Q: How does a nanobody grip a patch of the toxin CcdB where greasy side chains and exposed backbone lie between charged loops?
The target sequence is: MPFTIYRNKGNARIYPYLLNVQSDIIGGLSTRMVIPLVPLAAFTGRPAQRLNPVISVEGVPHLVFTHEMAAVKLNQLGEVVTDLMESRQLVKDAIDFLFDGV
The starting nanobody is: QVQLQESGGGLVQAGGSLRLSCAASGSISSDVFMTWYRQAPGKQREWVATMDRRGRLYYASSVEGRFTLSRDNAKNTVYLQMNSLKPEDTAVYYCNLYQDYELYWGQGTQVTVSS

Modelled complex:
Amino acid sequence: MPFTIYRNKGNARIYPYLLNVQSDIIGGLSTRMVIPLVPLAAFTGRPAQRLNPVISVEGVPHLVFTHEMAAVKLNQLGEVVTDLMESRQLVKDAIDFLFDGV
Amino acid sequence: QVQLQESGGGLVQAGGSLRLSCAASGSISSDVFMTWYRQAPGKQREWVATMDRRGRLYYASSVEGRFTLSRDNAKNTVYLQMNSLKPEDTAVYYCNLYQDYELYWGQGTQVTVSS
């Protein structure tokens, strides 16, 4: 499911969660396009306003690192944590900004 | 644009209570995302509590049942009521506000809980 947050089985200390942004239509592939999520409390830089929106994962604020979107293998996706009901548009806007600058 | 000012910190005995305020100057959206953090000396900033964009409340397990968030929209102020305080709650408390793709931080207010 697109816009679903998974636990990261990989480098979870830096990126505890991965946000799947891949459509179900192309879900037959062995990889998923994901955006890593970084806890706001751990971040010391300046996030790019529209590119790195803040969302909540179980109440905890995280930055959406849209510019670090990547393909990962299915076995790197852990348990489903939640989906992005109300924050979906913030992420869609960040993706649009990454590709079109609008 | 939006400036945040925390207040209500101070020295309190263990078991006591404090109410922190985070007052905002400027426009605050009704669906703003508001968070309290704390940072003890030599430690990383720790998440405490969140009021999300729909007004849902979340608390760190270390404070749940003792701390309560509330909001006064007329005063553009968010409150953190802290009861049953412990020495482990000693920290500088920061409020954070996210709206219109911008993060706003307050300067922090010191809370010291003595045994």
């Amino acid at each position: 499911m697109p816009f679903t947050i998974y636990r990261n089985k990989g480098n979870a200390r830096i990126y505890p969660y991965l946000l799947n942004v891949q459509s179900d239509i192309i879900g037959g592939l062995s990889t998923r396009m994901v955006i890593p999520l970084v806890p706001l409390a751990a971040f010391t830089g300046r996030p790019a306003q529209r590119l790195n929106p803040v969302i909540s994962v179980e109440g905890v604020p995280h930055l959406v690192f849209t510019h670090e979107m990547a393909a990962v293998k299915l076995n790197q996706l852990g348990e489903v944590v939640t989906d992005l009901m109300e924050s979906r548009q913030l992420v869609k806007d960040a993706i649009d900004f990454l590709f079109d600058g609008v | 644009q939006v400036q945040l000012q925390e207040s209500g910190g101070g020295l309190v005995q263990a078991g006591g209570s404090l109410r922190l305020s985070c007052a905002a100057s400027g426009s605050i959206s009704s669906d703003v995302f508001m968070t309290w953090y704390r940072q003890a000396p030599g430690k990383q900033r720790e998440w405490v509590a969140t009021m999300d964009r729909r007004g849902r409340l979340y608390y760190a397990s270390s404070v749940e049942g003792r701390f309560t968030l509330s909001r006064d929209n007329a005063k553009n102020t968010v409150y953190l009521q802290m009861n049953s305080l412990k020495p482990e709650d000693t920290a500088v408390y920061y409020c954070n506000l996210y709206q219109d793709y911008e993060l706003y931080w307050g300067q922090g207010t010191q809370v010291t809980v003595s045994s």

A: It has to cover the nonpolar surface while giving the polar groups partners. At the outset, binder Phe33 lies over target Val54, Ile55, Ser56 and Pro61, binder Thr50 and Tyr98 hydrogen-bond to target backbone, and binder Arg54 and Arg56 pair with target Glu86. Numbering is sequential along each chain, not an antibody scheme. All structures and binding effects here are model predictions, and experiments could disagree.

Q: What does the binder swap Arg56Tyr in CDR2 do?

A: The mutant is predicted to bind far more weakly. Tyrosine cannot make arginine's salt bridge to target Glu86, but with no reliable pose, it is unclear whether charge or shape is the trouble. The starting nanobody remains the working design.

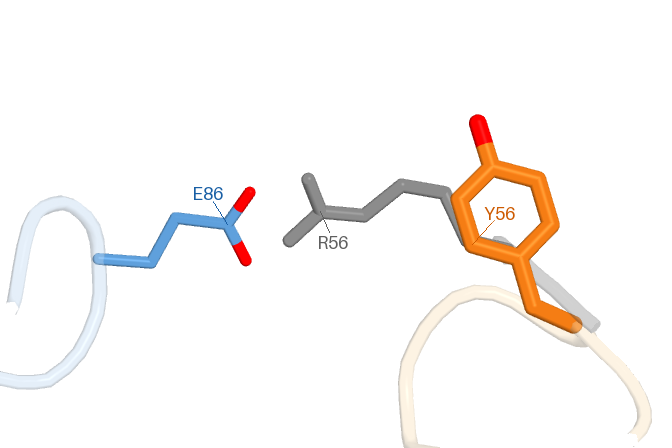
Arg56Tyr near target Glu86, with the old side chain gray, the new one orange and target residues blue. In every panel, a dashed line is a polar contact in that particular model; the text goes by what most predictions agree on, which may be fewer bonds.

Q: And Tyr58Ile/Tyr101Gly, in CDR2 and CDR3?

A: This is a much poorer predicted binder, with no dependable placement. Binder Tyr58 covers target Glu58 and Gly59, while Tyr101 meets target Gln49, Arg50 and Leu90 and hydrogen-bonds to Asp93. Losing either ring could be responsible.

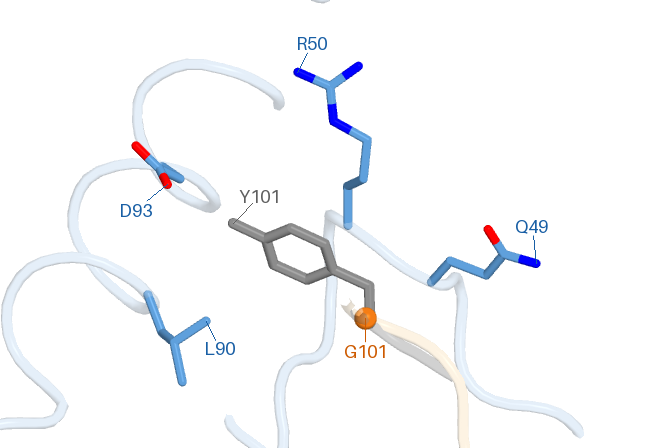
Tyr101Gly laid onto the earlier pose, with target Gln49, Arg50, Leu90 and Asp93.

Q: What about Thr35Gly/Tyr58Leu/Asn96Ser?

A: Predicted binding is far weaker, and the pose is uncertain. All three side chains shrink, including binder Thr35 against target Pro61 and Asn96, which only grazes target Leu40. Thinner packing is a plausible cause.

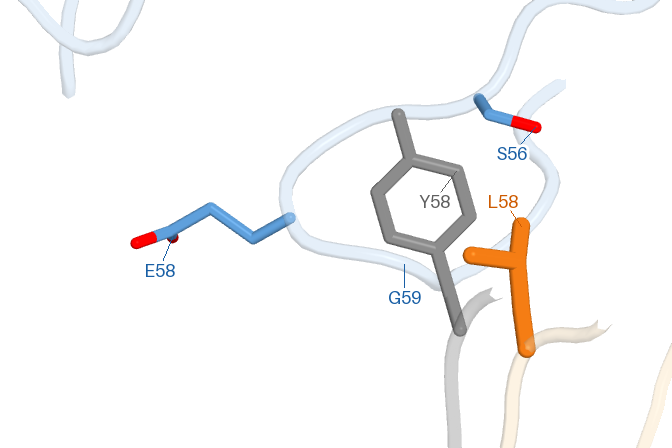
Tyr58Leu beside target Ser56, Glu58 and Gly59.

Q: How does Arg56Lys fare?

A: It is predicted to bind far more tightly and becomes the working design. Lysine keeps the charge, yet has no stable target contact in place of the Glu86 salt bridge. Binder Tyr98 gains target Pro47 and a hydrogen bond to the Asn52 backbone. Binder Tyr101 reaches target Asn52 but leaves Leu90 and Asp93, and Tyr58 leaves target Glu58. CDR3 may sit better, though these contacts don't clearly explain so large a gain.

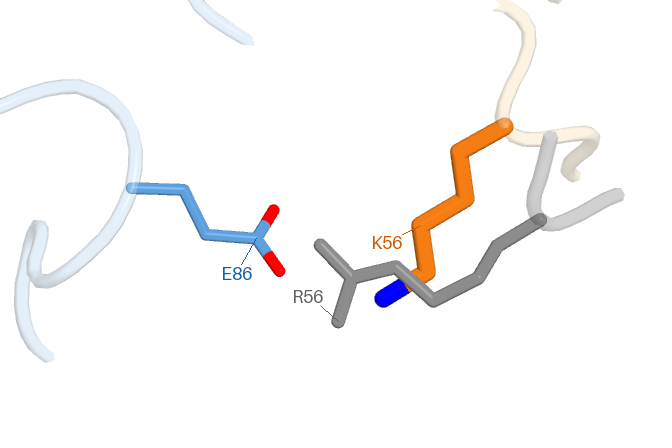
Arg56Lys with target Glu86.

Q: What happens with Phe33Tyr/Tyr58Thr/Tyr98Lys?

A: The mutant is a far poorer predicted binder and finds no settled position. Binder Tyr98 lies against target Pro47, Val54 and Leu63, nonpolar company that probably suits lysine badly. The hydroxyl added at 33 and the ring lost over target Gly59 may also count.

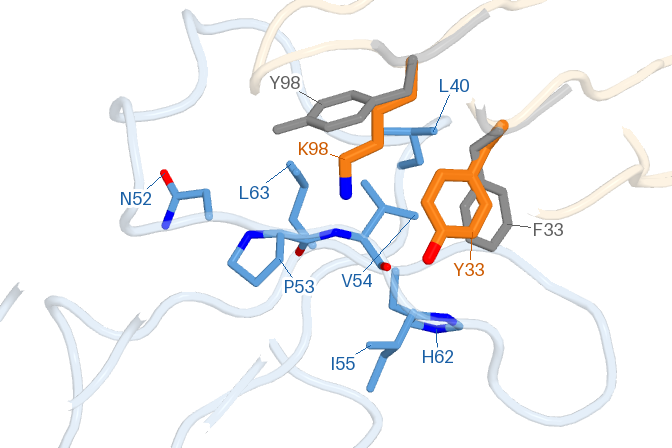
Tyr98Lys and Phe33Tyr laid onto the earlier pose, near target Leu40, Val54, Ile55 and Leu63.

Q: And Tyr58Gln/Tyr98Ile/Tyr101Arg?

A: Much weaker binding is predicted, without a trustworthy pose. Three contacting rings go at once. Isoleucine is greasy but cannot copy Tyr98's hydrogen bond, and binder Arg101 might repel target Arg50.

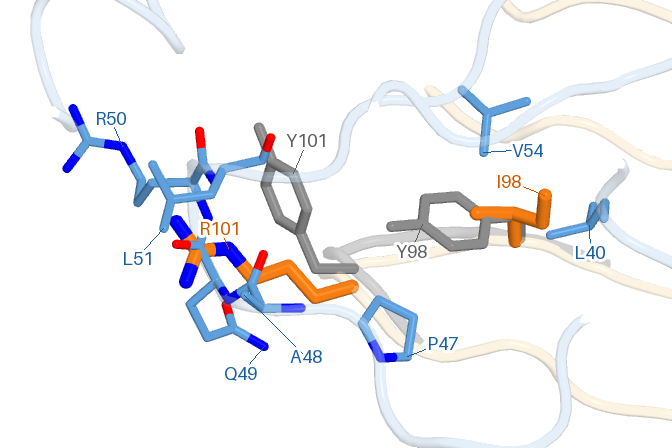
Tyr101Arg and Tyr98Ile laid onto the earlier pose, near target Pro47, Gln49, Arg50 and Val54.

Q: What comes of Asp31Asn/Val32Ala/Phe33Trp in CDR1?

A: This is a better predicted binder, and all three swaps enter the working design. Binder residues 31 and 32 have no lasting target contact before or after. Trp33 meets the same target residues as phenylalanine, Val54, Ile55, Ser56 and Pro61, perhaps covering them more fully. Binder Glu102 also gains a salt bridge to target Arg46. No single swap can be credited.

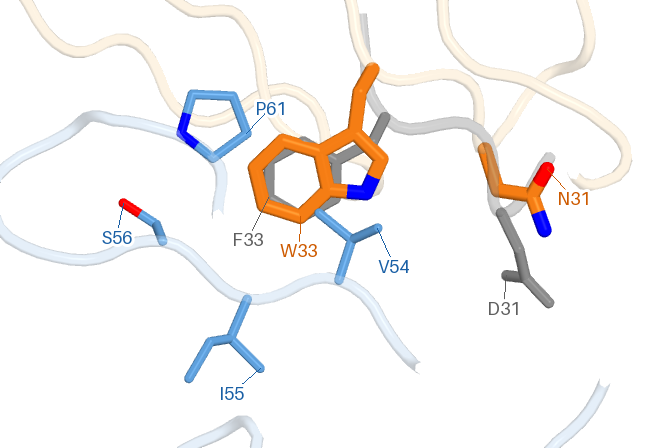
Phe33Trp and Asp31Asn, with target Val54, Ile55, Ser56 and Pro61.

Q: How about Arg53Tyr/Tyr101Ser/Glu102Tyr?

A: Predicted binding is about the same, so the working design stays. Binder Tyr53 rests on target Leu90, which arginine only brushes. Ser101 has just a faint hold on target Gln49, and Tyr102 trades the salt bridge with target Arg46 for packing against it. Gains and losses may cancel.

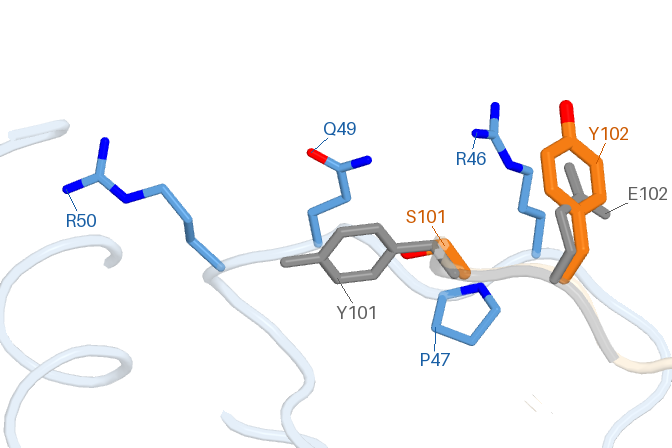
Tyr101Ser and Glu102Tyr beside target Arg46, Pro47, Gln49 and Arg50.

Q: And Thr35Val/Tyr98Ser/Glu102Leu?

A: The mutant is predicted to bind much more weakly, and its placement is unresolved. Serine is too small to span target Leu40, Pro47 and Val54 as binder Tyr98 now does. The hydroxyl near target Pro61 and the charge facing Arg46 also go, so the cause may be shared.

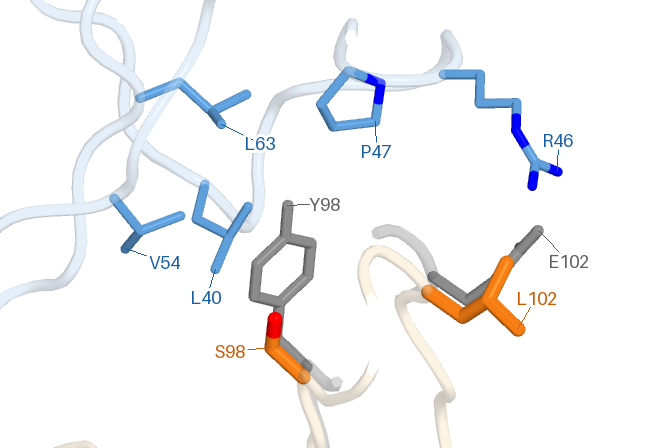
Tyr98Ser and Glu102Leu laid onto the earlier pose, near target Leu40, Arg46, Pro47 and Val54.

Q: What does Thr50Gln/Tyr101Leu/Leu103Tyr do?

A: It gives a far poorer predicted binder with no clear pose. Binder Thr50 hydrogen-bonds to the backbone of target Gly59, and the longer glutamine may overshoot. The swaps facing target Gln49 and Leu40 could contribute too.

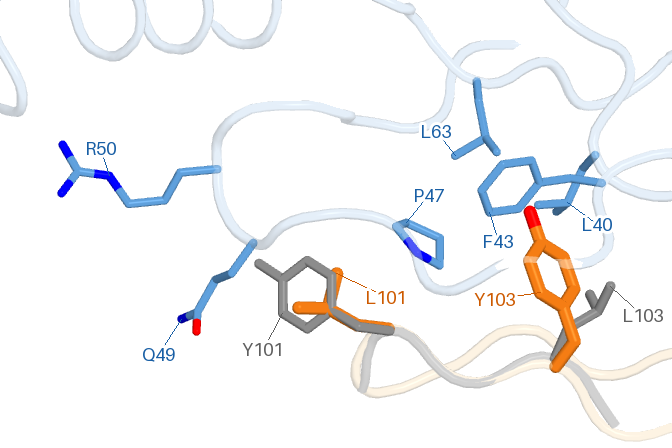
Leu103Tyr and Tyr101Leu laid onto the earlier pose, near target Leu40, Phe43 and Gln49.

Q: What about Lys56Arg/Tyr58Asn/Glu102Val?

A: This mutant is predicted to bind more weakly. Binder Arg56 regains target Glu86, but Val102 loses target Arg46, and Asn58 keeps target Gly59 while giving up Ser56. Binder Thr35 also leaves target Pro61, and Thr50 loses its backbone hydrogen bond. One restored salt bridge apparently cannot offset all that.

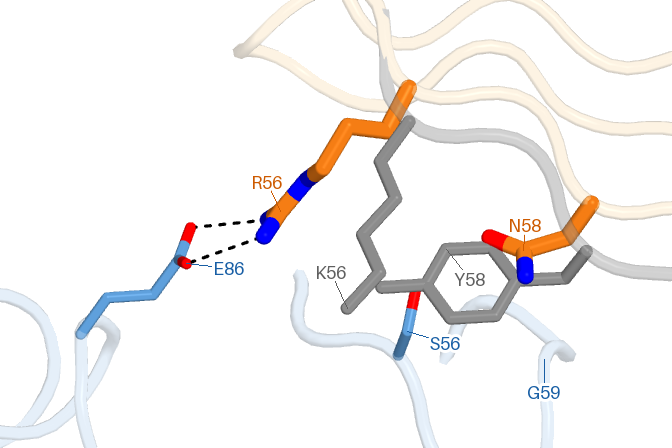
Tyr58Asn and Lys56Arg with target Ser56, Gly59 and Glu86.

Q: And Thr50Leu alone?

A: Predicted binding becomes far weaker, with no convincing pose. Leucine has no hydroxyl for the target's Gly59 backbone, and its bulk may crowd target Pro61.

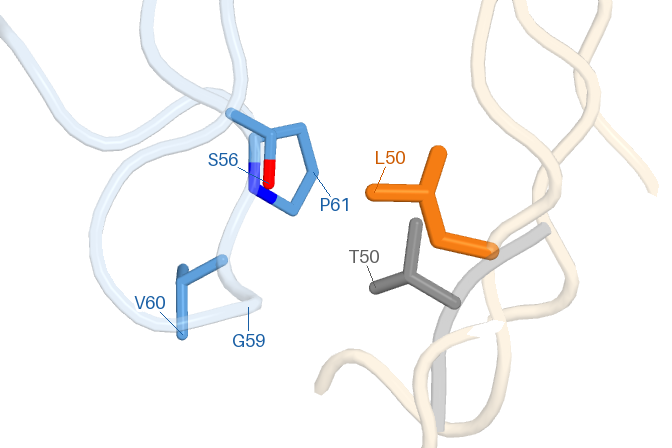
Thr50Leu laid beside target Ser56, Gly59, Val60 and Pro61.

Q: How does Trp33Leu/Leu103Trp fare?

A: It is a poorer predicted binder. Leu33 retains only target Pro61, while Trp103 extends from target Leu40 to Phe43 and Pro47. Binder Tyr37, Thr50 and Tyr58 gain contacts, but Tyr98 loses target Pro47, Glu102 its salt bridge, and Trp105 target Ala41. The new ring seemingly fails to make up for uncovering the target's Val54 strand.

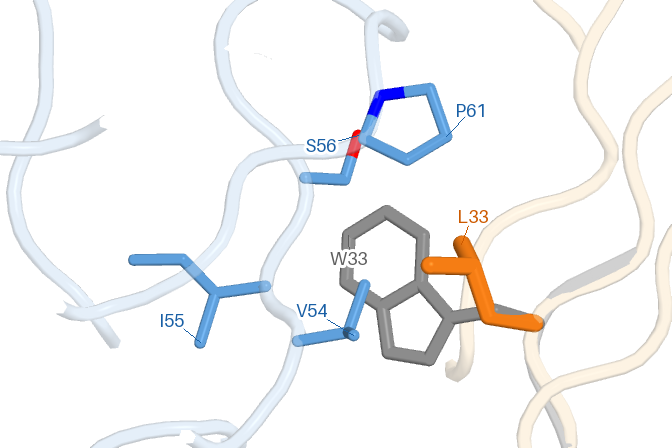
Trp33Leu with target Val54, Ile55, Ser56 and Pro61, the old binder laid onto the new pose.

Q: And Asp52Glu/Tyr58Leu/Tyr98His?

A: Far weaker binding is predicted, and the pose is in doubt. Binder Asp52 has no regular target partner, so suspicion falls on the tyrosines. Leucine lacks a flat face for target Ser56 and Gly59, and histidine is smaller and more polar than Tyr98.

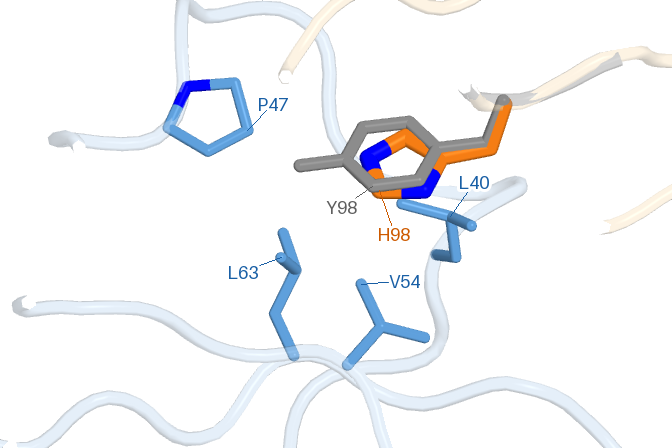
Tyr98His laid onto the earlier pose, with target Leu40, Pro47, Val54 and Leu63.

Q: What does Tyr98Glu do by itself?

A: The mutant is a much poorer predicted binder, with no secure placement. A carboxylate replaces the ring against target Leu40, Pro47 and Val54, probably sacrificing packing and bringing charge where nothing balances it.

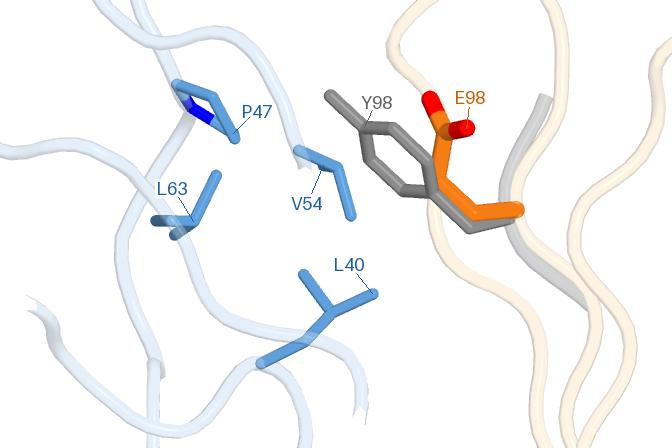
Tyr98Glu laid onto the earlier pose, with target Leu40, Pro47, Val54 and Leu63.

Q: What about Arg53Pro/Tyr58Thr?

A: It is predicted to bind more weakly. Binder Pro53 gives up only a glancing contact with target Leu90. Thr58 hydrogen-bonds to the target's Gly59 backbone but leaves Ser56. Meanwhile binder Thr50 loses its own bond to Gly59 and Thr35 loses target Pro61, so the new bond looks like an exchange rather than an addition.

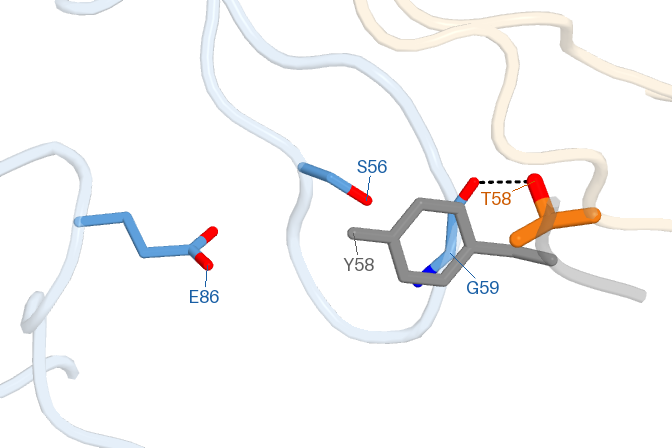
Tyr58Thr with target Ser56, Gly59 and Glu86.

Q: And Tyr58Arg?

A: Predicted binding is far weaker. Arginine reaches target Gly59 but not Ser56. Although binder Trp47 gains target Pro61, the same Thr35 contact and Thr50 hydrogen bond vanish. This lone swap suggests that the tyrosine helps hold its neighbors in register.

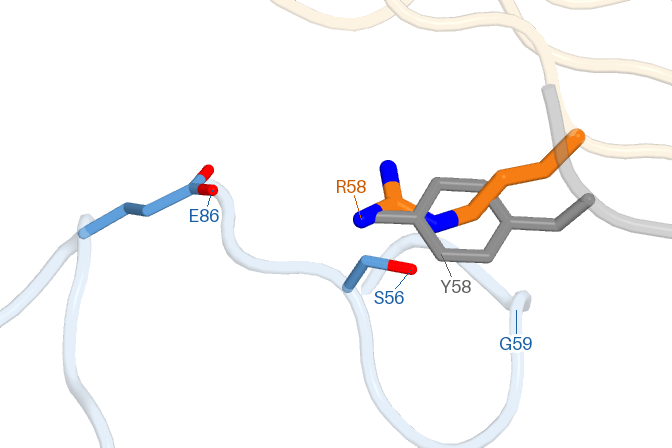
Tyr58Arg with target Ser56, Gly59 and Glu86.

Q: How does Thr50Val fare?

A: It makes a far poorer predicted binder, without a firm pose. Valine is nearly threonine's shape, with a methyl in place of the hydroxyl, which points to the hydrogen bond with target Gly59 as what matters.

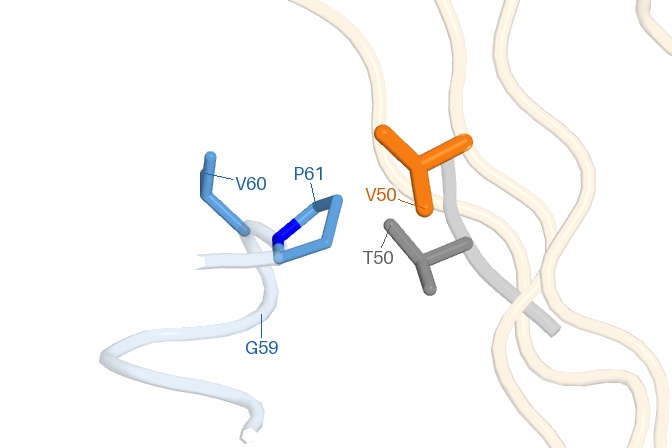
Thr50Val beside target Gly59, Val60 and Pro61.

Q: What happens with Arg53Pro/Leu103Gln?

A: The mutant is predicted to bind more tightly, and both swaps join the working design. Binder Gln103 keeps leucine's contact with target Leu40 and adds hydrogen bonds to the backbone of Leu40 and Phe43. Pro53 drops the slight contact with target Leu90. The new bonds are a plausible explanation, though neither swap appears alone.

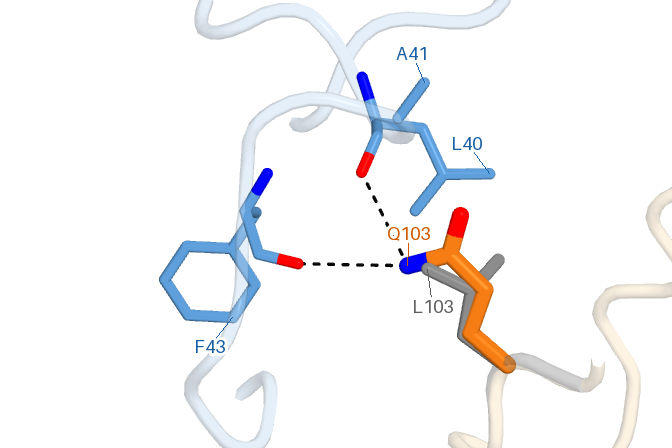
Leu103Gln with target Leu40, Ala41 and Phe43.

Q: Which design is best overall?

A: That last one, a far better predicted binder than the start, with a confidently modelled interface. It carries Asp31Asn/Val32Ala/Phe33Trp/Arg53Pro/Arg56Lys/Leu103Gln.
Its sequence is: QVQLQESGGGLVQAGGSLRLSCAASGSISSNAWMTWYRQAPGKQREWVATMDPRGKLYYASSVEGRFTLSRDNAKNTVYLQMNSLKPEDTAVYYCNLYQDYEQYWGQGTQVTVSS

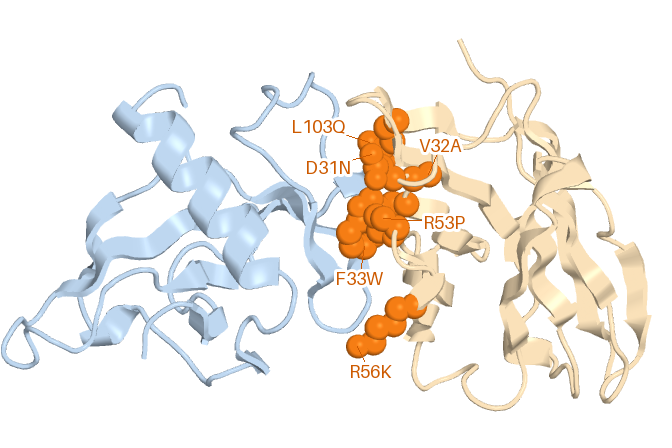
The final complex, with the target pale blue, the binder pale orange and side chains that differ from the start as orange spheres.

Q: So what does this target want from a binder?

A: The predictions favor aromatic cover: binder Trp33 over target Val54, Ile55, Ser56 and Pro61, Tyr98 against target Leu40, Pro47 and Val54, and Tyr58 over target Ser56 and Gly59. Binder Thr35 and the framework's Tyr37, Trp47 and Trp105 complete the packing.

They also favor polar side chains that reach target backbone, with binder Thr50 bonding to Gly59 and, less certainly, Gln103 to Leu40 and Phe43. In the final model, binder Arg54 and Lys56 both pair with target Glu86, and Glu102 with target Arg46. Lysine is preferred to arginine or tyrosine at 56, while binder positions 53, 101 and 102 appear more forgiving.

The predictions argue against charge in place of Tyr58 or Tyr98 and against removing Thr50's hydroxyl. Smaller side chains at 33, 58 or 98 also look risky, although that evidence comes mostly from combined swaps.